Engineer: The target is a DUF6573 family protein from the Bacillus cereus group: MNSLFGPAIHTYTRAEAIADGSLIDISNTAKEAGITIPIAITKRVFDFMVDNESEKDPVAMDWKTYDICSMLVYAAKRLPGNSEMLYPIVRICNGEESNVNLKATILGGDNGEPVFTVSLPDED

The starting binder is an antibody Fv: VH: EVQLVESGGGLVQPGGSLRLSCAASGFISRYSVMHWVRQAPGKGLEWVAGIIQYFDDTYYADSVKGRFTISADTSKNTAYLQMNSLRAEDTAVYYCAREERFGGGRLAYWGQGTLVTVSS VL: DIQMTQSPSSLSASVGDRVTITCRASQFLIFTTPAWYQQKPGKAPKLLIYGVDNLESGVPSRFSGSGSGTDFTLTISSLQPEDFATYYCQQSDLDTSTFGQGTKVEIK

The two are predicted to dock like this:
């Protein structure tokens, strides 16, 4: 009797979001900042904070990615127990600095493991 | 290259005070984190205190909380450890150390250490 | 505070031997990864390994790190005379840092 619950509903997975580029996995850089669980940023965060210059500089992009991680750690330790939080960070683009907020969410991943997702504040 | 130099160590009686300095030279990131780590004679390393200079946030080991104060003067690239109410168990070589990148706990740069002796 | 327990507390080995030092953290933290330091008598500690398995610049490739969860390992694949030292593991976050008690390595 599959009528009670119907067939299994396929949901859009985190793995699919990473595969299609909607999320960018930054876990390797985050490990250096002390983040021991998986973490990804949205494409919008990547374009806004990391790949935001016409000339690509992998070293600069790594530092920008690292700052996203280290500022998350700083904020998370001041706001323990929150599954969603805003945190400030300095954005650097073409040598110009500006203060912006990012949104960090901790939820269950595809296998129930804790994962971080970083998005812009106006993203759902 | 970042270099760190401690100064201010010496002999002090129990209950006394001493101020250590750590002068830094070379490139320093905006989120610089400075630490004090001590080592009693013949013993292992013990973390004492840290300061996140950009936020002026300070942290202490339980063994020194309330007695020691870490601070920094960013205009001089210098960190300080004010040690009050000193005890014999505070006798150690005191190292300053600096993280290479903010938040990883990666103490890539160390000073030579300065000896503090607390005895009657 | 996190406790870091190193094993063994000391060892003796010959040049060319493979040496393994282990470290166990008392609890798992979301915001911490271990590092390894070498200290020679009368000198400041020197960073060898950070983030579990990343080799610090200028450190010989005979040093390697591994581990996960609460259990971490430093390996010296072929011990050299200059590797006589005490080795420390460390975990830290923004607020605290904890070192293991140290492992003294003696070369015959």
């Amino acid at each position: 009797m599959n009528s009670l619950f119907g067939p299994a509903i396929h949901t859009y997975t985190r793995a699919e979001a990473i595969a299609d580029g909607s999320l960018i996995d930054i876990s390797n850089t985050a490990k250096e900042a002390g983040i021991t669980i998986p973490i990804a940023i949205t494409k919008r965060v990547f374009d806004f904070m990391v790949d935001n210059e016409s000339e690509k500089d992998p070293v600069a992009m790594d530092w920008k990615t690292y700052d996203i991680c280290s500022m998350l750690v700083y904020a998370a330790k001041r706001l323990p127990g929150n599954s969603e939080m805003l945190y400030p960070i300095v954005r650097i683009c073409n040598g110009e600095e500006s203060n912006v907020n990012l949104k960090a969410t901790i939820l269950g991943g595809d296998n129930g493991e804790p994962v971080f997702t970083v998005s812009l504040p106006d993203e759902d | 290259e970042v270099q760190l130099v401690e100064s201010g160590g010496g002999l002090v009686q129990p209950g006394g005070s001493l101020r250590l300095s750590c002068a830094a030279s070379g490139f320093i990131s905006r989120y610089s984190v400075m630490h004090w780590v001590r080592q009693a004679p013949g013993k292992g390393l013990e973390w004492v205190a840290g300061i996140i200079q950009y936020f002026d946030d300070t942290y202490y080991a339980d063994s020194v909380k309330g007695r020691f104060t870490i601070s920094a003067d960013t205009s001089k690239n210098t960190a300080y450890l004010q040690m009050n109410s000193l005890r014999a168990e505070d006798t150690a070589v005191y190292y300053c150390a600096r993280e290479e990148r903010f938040g990883g706990g990666r103490l890539a740069y160390w000073g030579q250490g300065t000896l503090v002796t607390v005895s009657s | 505070d996190i406790q870091m327990t190193q094993s063994p507390s000391s060892l003796s080995a010959s040049v060319g031997d493979r040496v393994t030092i282990t470290c166990r953290a008392s609890q798992f933290l979301i915001f911490t990864t271990p590092a390894w330091y070498q200290q020679k008598p009368g000198k400041a500690p020197k960073l060898l390994i950070y983030g579990v398995d990343n080799l610090e610049s200028g450190v010989p490739s005979r040093f390697s790190g591994s581990g996960s969860g609460t259990d971490f390992t430093l390996t010296i694949s072929s011990l050299q005379p200059e590797d006589f030292a005490t080795y420390y593991c460390q975990q830290s976050d923004l607020d605290t840092s904890t070192f293991g008690q140290g492992t003294k390595v003696e070369i015959k």

Where does it sit on the target?

Analyst: Mainly against a helical stretch from target Asp62 to Arg78, which presents Trp63, Tyr66, Met71 and Tyr74 among charged residues. It also reaches target Lys31 and Glu32, just before the Gly34 to Ile37 loop, and Glu97 on a strand. Numbering is sequential along each chain, not an antibody scheme. All structures and effects of changes are inferred from a model's predictions, not measured.

Engineer: The starting design is our baseline. With VH F55S, is it predicted to hold onto the target as well as before?

Analyst: No, far less well. VH Phe55, in CDR-H2, lies against target Met71 and Tyr74, and with serine the model cannot place the antibody reliably. A small polar side chain probably cannot replace the ring's cover of that hydrophobic patch. Phenylalanine stays.

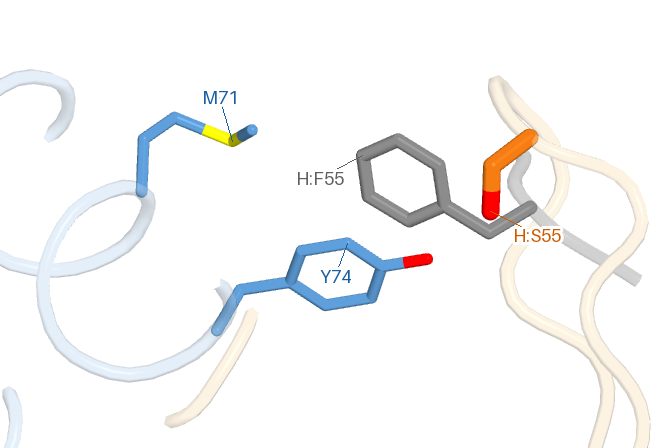
VH F55S beside target Met71 and Tyr74, with the old side chain in gray, the new one in orange and target residues in blue. In every panel, a dashed line is a polar contact in that particular model; only those that persist from model to model count as bonds in the text.

Engineer: Is VL G51E likely to strengthen binding?

Analyst: No, it probably weakens it greatly. VL Gly51, in CDR-L2, has no steady contact but lies near target Lys31, Glu32 and Ala33. The variant has no dependable pose. Glutamate may crowd that spot or repel target Glu32, so the baseline keeps glycine.

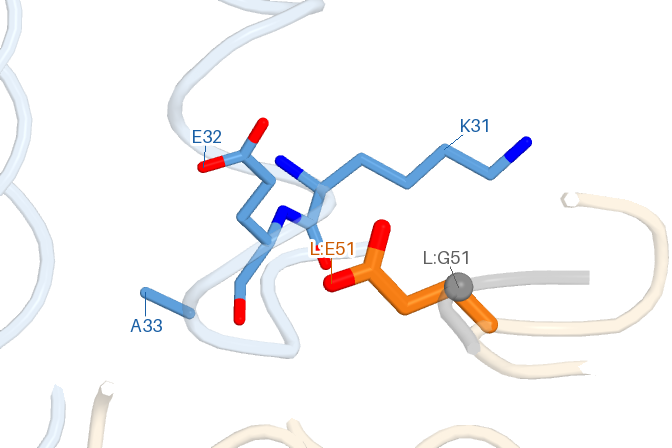
VL G51E with target Lys31, Glu32 and Ala33.

Engineer: Would you call VL V52T favourable or unfavourable for binding?

Analyst: Neither; it looks neutral in the prediction. These similarly shaped side chains both stay clear of the target at this CDR-L2 position. Elsewhere, VH Arg101 gains a backbone hydrogen bond with target Tyr66 and VL Thr33 meets target Gly34, without evident benefit. The change is not kept.

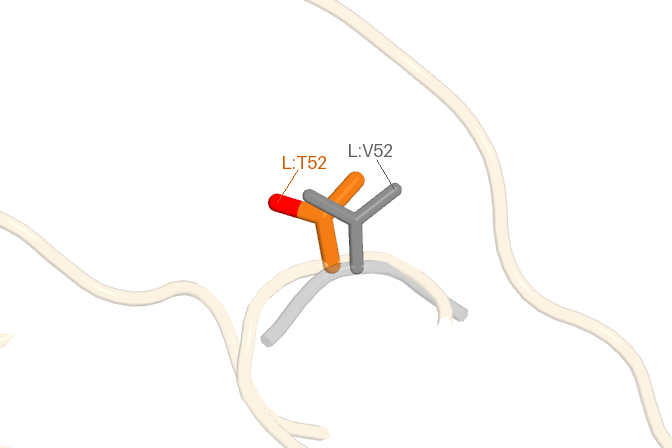
VL V52T, with no target residue close enough to draw.

Engineer: The next round combines VH Q53P, F102Y and G103Y. Is that a stronger or weaker binder than the baseline?

Analyst: Much weaker, by prediction. VH Gln53, in CDR-H2, has no regular contact. In CDR-H3, Phe102 rests on target Ser70, Met71 and Tyr74 and makes a backbone hydrogen bond with Tyr66, which Gly103 just grazes. The variant's placement is uncertain. Proline could distort its loop, or a ring at 103 could lack room, but no single change can be blamed. None is kept.

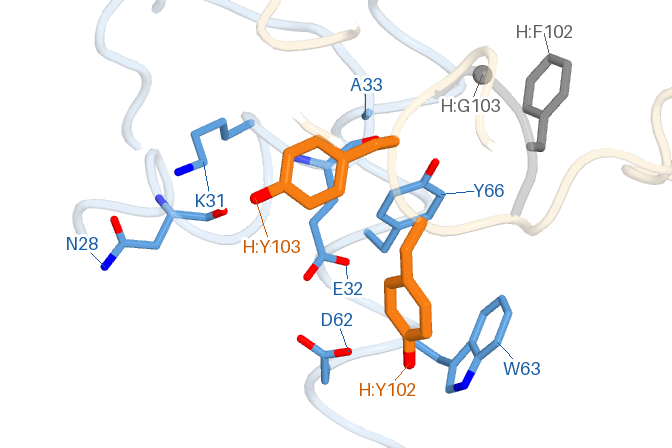
VH F102Y and G103Y laid onto the baseline's pose, with target residues including Glu32, Ala33, Trp63 and Tyr66.

Engineer: Suppose VH R101Y, VH F102Y and VL L94I go in together. What happens to binding?

Analyst: It would probably weaken sharply. VH Arg101 forms salt bridges with target Glu32 and Asp62 and lies along Trp63 and Tyr66. VL Leu94, in CDR-L3, touches target Val73, Tyr74 and Lys77. No convincing complex emerges with the changes. Losing arginine's charge is a plausible cause, though the ring's added hydroxyl at 102 and isoleucine's different branching are not excluded. The baseline stands.

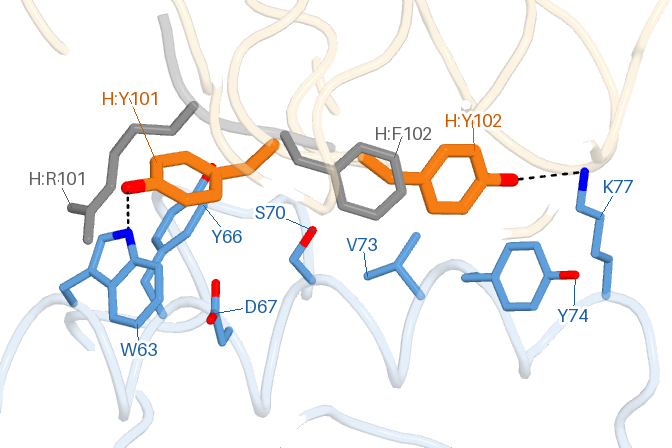
VH R101Y and F102Y with target residues including Trp63, Tyr66, Ser70 and Tyr74.

Engineer: Is binding gained or reduced with VH G103D alone?

Analyst: Reduced, and heavily, in the model. VH Gly103 only brushes target Tyr66, yet aspartate leaves the pose unresolved. The loop may need glycine's small size or backbone freedom, and nearby target Glu32 could add repulsion. Glycine stays.

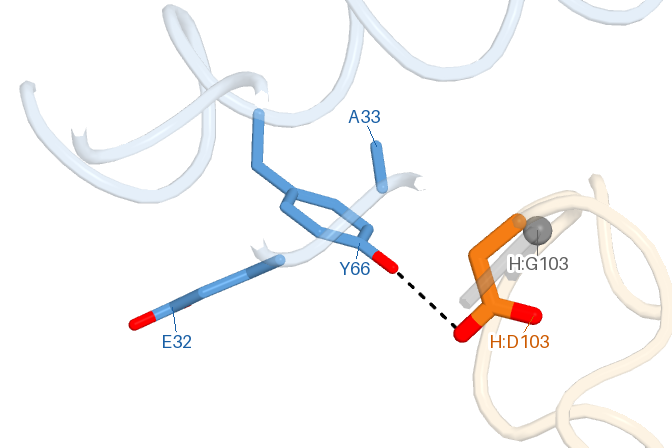
VH G103D with target Glu32, Ala33 and Tyr66.

Engineer: Does the VH R30H variant hold on as well as the baseline?

Analyst: Yes, about as well, the prediction says. VH Arg30, in CDR-H1, lies against target Glu97 and forms a salt bridge with it. Histidine keeps the contact and offers a hydrogen bond instead, which apparently suffices. With no gain, arginine remains.

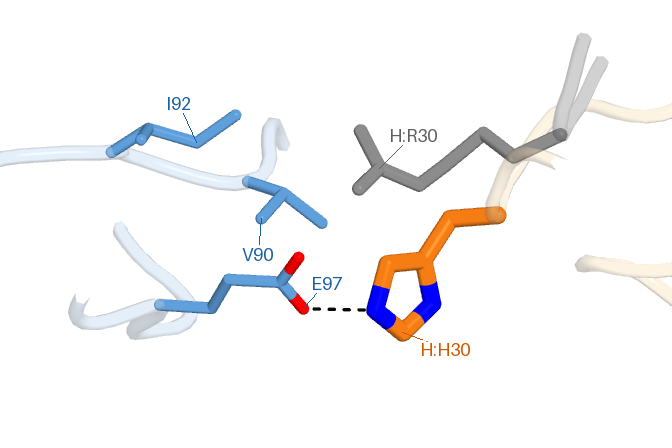
VH R30H with target Val90, Ile92 and Glu97.

Engineer: Is VH G104E likely to improve binding?

Analyst: No, it is expected to weaken it severely. VH Gly104, in CDR-H3, makes only glancing contact with target Glu32, and the glutamate variant has no trustworthy pose. There may be little room for a side chain, quite apart from bringing two acids together. It is dropped.

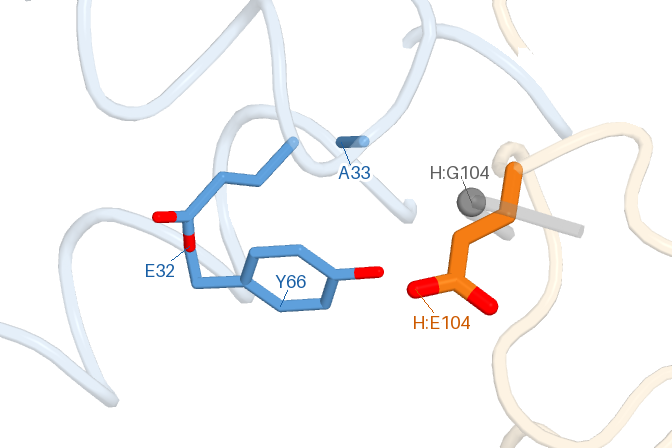
VH G104E with target Glu32, Ala33 and Tyr66.

Engineer: Take VH F102Y with VL T33V and VL N54K. Favourable or unfavourable?

Analyst: Favourable for predicted binding, and all three enter the baseline. VH Tyr102 keeps a ring on target Tyr74 and the backbone hydrogen bond with Tyr66, adds one with Ser70, and trades packing on Ser70 and Met71 for Val73. The two VL positions start without steady contacts. Now Val33, in CDR-L1, sits against target Gly34, while Lys54, in CDR-L2, hydrogen bonds to target Asn28 and lies along Glu32, where a positive charge should suit.

Elsewhere, VH Arg101 gains a backbone hydrogen bond with target Tyr66, and VL Leu94 loses touch with target Tyr74 and Lys77. The credit belongs to the set. Still, tyrosine is tolerated at VH 102 here, suggesting that its companions caused the earlier setbacks.

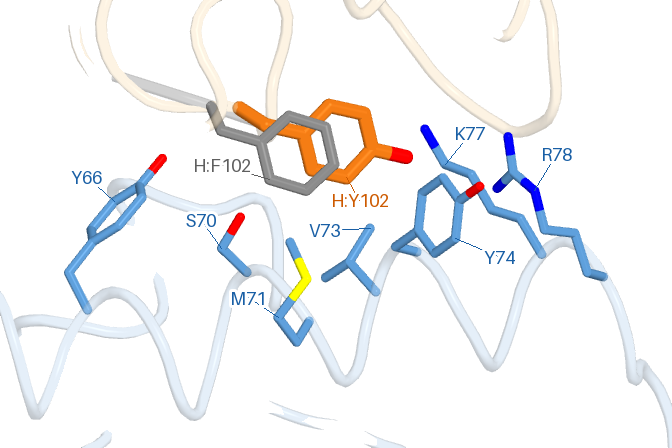
VH F102Y with target residues including Tyr66, Ser70, Val73 and Tyr74.

Engineer: Is VH Y102T stronger or weaker than this new baseline?

Analyst: Weaker, as modelled. Threonine retains the backbone hydrogen bond with target Tyr66 but loses the one with Ser70, along with the packing on Val73 and Tyr74. VH Arg101 also loses its backbone bond with target Tyr66. New contacts, from VH Tyr31 and Tyr54 to target Val90 and from VH Glu100 to target Trp63, do not compensate. The position seems to need a ring's reach, so tyrosine stays.

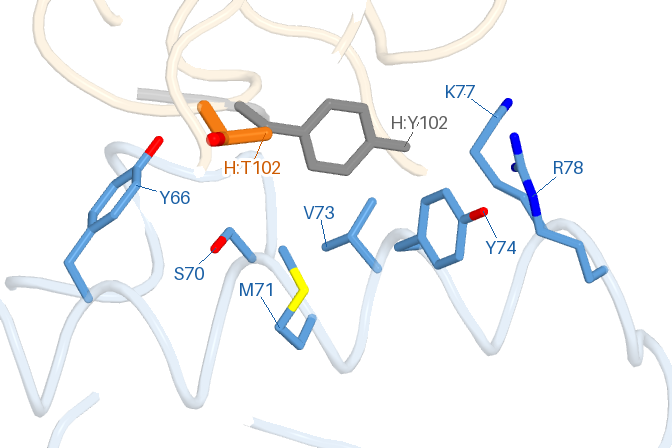
VH Y102T with target residues including Tyr66, Ser70, Val73 and Tyr74.

Engineer: What would happen to binding if VH G103K were introduced?

Analyst: It would probably fall a long way. VH Gly103 now skims target Glu32, Ala33 and Tyr66, and with lysine the model finds no settled arrangement. Since both charges fare badly here, space or backbone shape is a likelier explanation than charge. Glycine is retained.

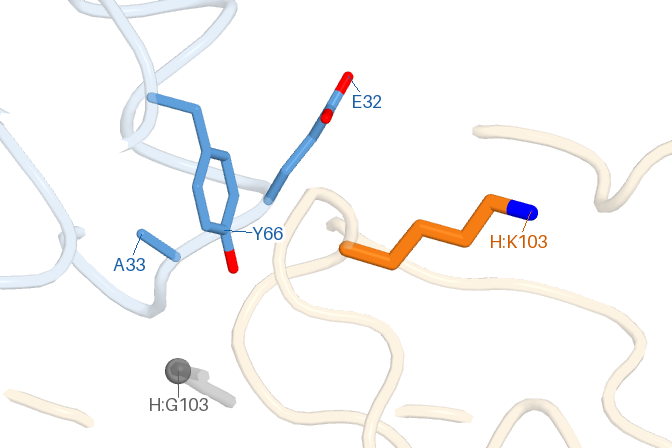
VH G103K laid onto the baseline's pose, with target Glu32, Ala33 and Tyr66.

Engineer: Does VH S29N gain or lose binding?

Analyst: Neither; predicted binding is about unchanged. VH Ser29, in CDR-H1, touches target Trp63, and asparagine does not. VH Gly103 picks up a backbone hydrogen bond with target Tyr66, while VL Val33 slips off target Gly34. These shifts may cancel or simply matter little. The baseline keeps serine.

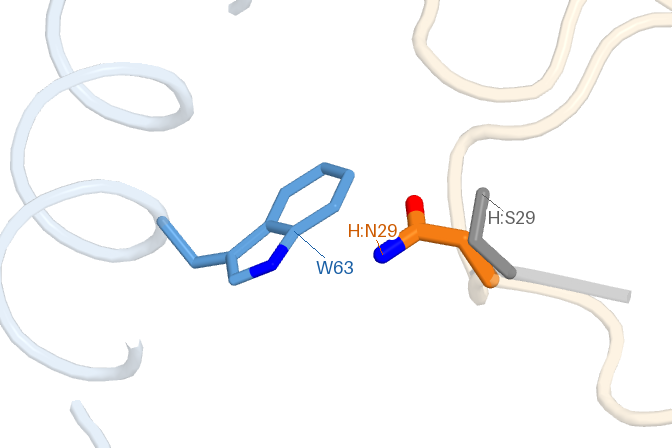
VH S29N beside target Trp63.

Engineer: With VL L29G, does the antibody hold on as well as before?

Analyst: Yes, and even better in the prediction, so this becomes the baseline. Leucine and glycine at this CDR-L1 position both make only faint contact with target Thr36, so the contacts do not explain the gain. Glycine may let the loop settle more comfortably, but that is conjecture.

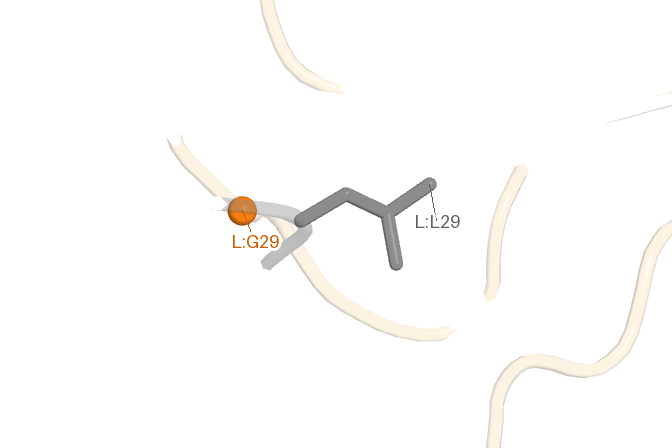
VL L29G, with no target residue near enough to show.

Engineer: Is VH G104L likely to strengthen binding?

Analyst: No, it probably weakens it drastically. VH Gly104 lightly touches target Glu32, Ala33 and Gly34, and the leucine variant cannot be positioned with confidence. A hydrophobic side chain fares as poorly as an acidic one, suggesting a tight passage or a turn that needs glycine. Leucine is not kept.

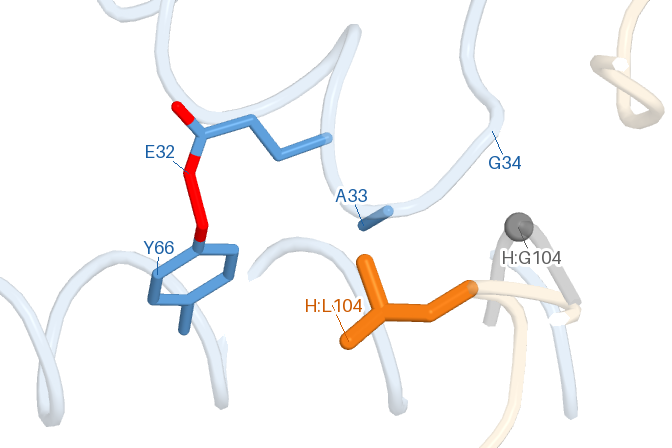
VH G104L with target Glu32, Ala33, Gly34 and Tyr66.

Engineer: Is VL S97Y favourable or unfavourable?

Analyst: Favourable, according to the model, and it joins the baseline. Neither serine nor tyrosine at this CDR-L3 position contacts the target steadily. The ring might support neighbouring loops, but the contacts offer no explanation.

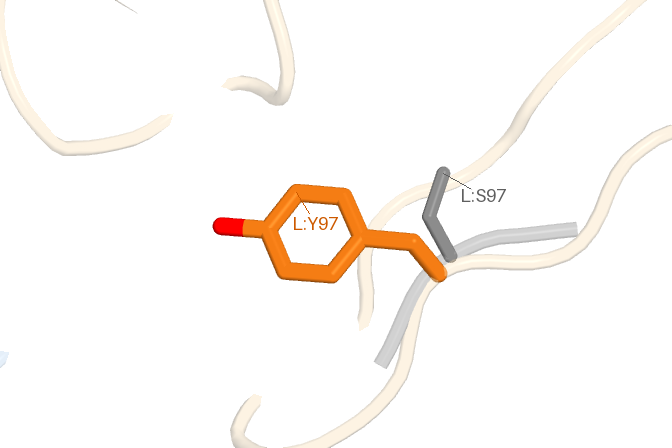
VL S97Y, with no target residue within drawing range.

Engineer: Which design comes out best overall?

Analyst: The one carrying VH F102Y and VL L29G, T33V, N54K and S97Y: VH: EVQLVESGGGLVQPGGSLRLSCAASGFISRYSVMHWVRQAPGKGLEWVAGIIQYFDDTYYADSVKGRFTISADTSKNTAYLQMNSLRAEDTAVYYCAREERYGGGRLAYWGQGTLVTVSS VL: DIQMTQSPSSLSASVGDRVTITCRASQFGIFTVPAWYQQKPGKAPKLLIYGVDKLESGVPSRFSGSGSGTDFTLTISSLQPEDFATYYCQQSDLDTYTFGQGTKVEIK

Its predicted binding is far better than the start's, and its modelled interface is confident. CDR-L1 now lies along the target's loop. VL Gly29 and Ile30 make backbone hydrogen bonds with target Thr36, Ile30 meets target Ile37 and Phe116, and VL Phe31 nestles among target Ile35, Leu72, Val73, Ala76 and Phe116. In VH, the backbones of Gly103 and Gly104 hydrogen bond with target Tyr66 and Ala33, respectively.

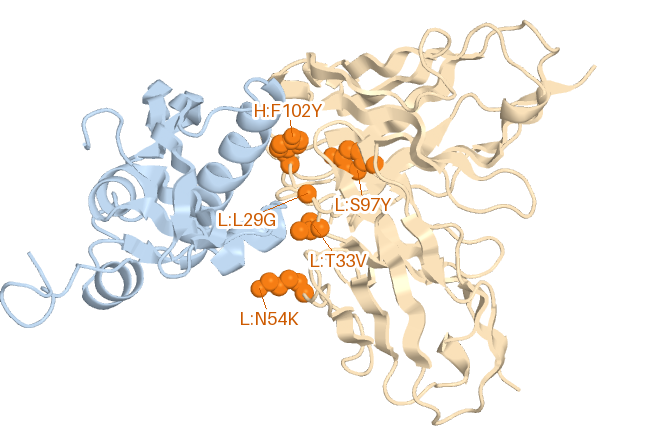
The whole final complex, with the target pale blue, the binder pale orange and side chains that differ from the start as orange spheres.

Engineer: So what does this target want from a binder?

Analyst: The predictions favor aromatic rings at VH 55 and 102, covering the helix around target Met71 and Tyr74, and glycine at VH 103, VH 104 and VL 51, near target Glu32 and Ala33. They also favor VL Gly29 and Tyr97, for unclear reasons, and VL Val33 and Lys54 as a set with VH Tyr102.

The modelled interface further rests on hydrophobic VL Ile30 and Phe31 and on matched charges: VH Arg101 with target Asp62, VH Asp57 with target Arg78, VL Asp53 with target Lys31, and VL Asp95 with target Lys77. No round tests those individually. VH 29, VH 30 and VL 52 tolerate the alternatives tried. What the predictions disfavor is swapping either ring for a small polar residue, or putting larger residues in place of those three glycines.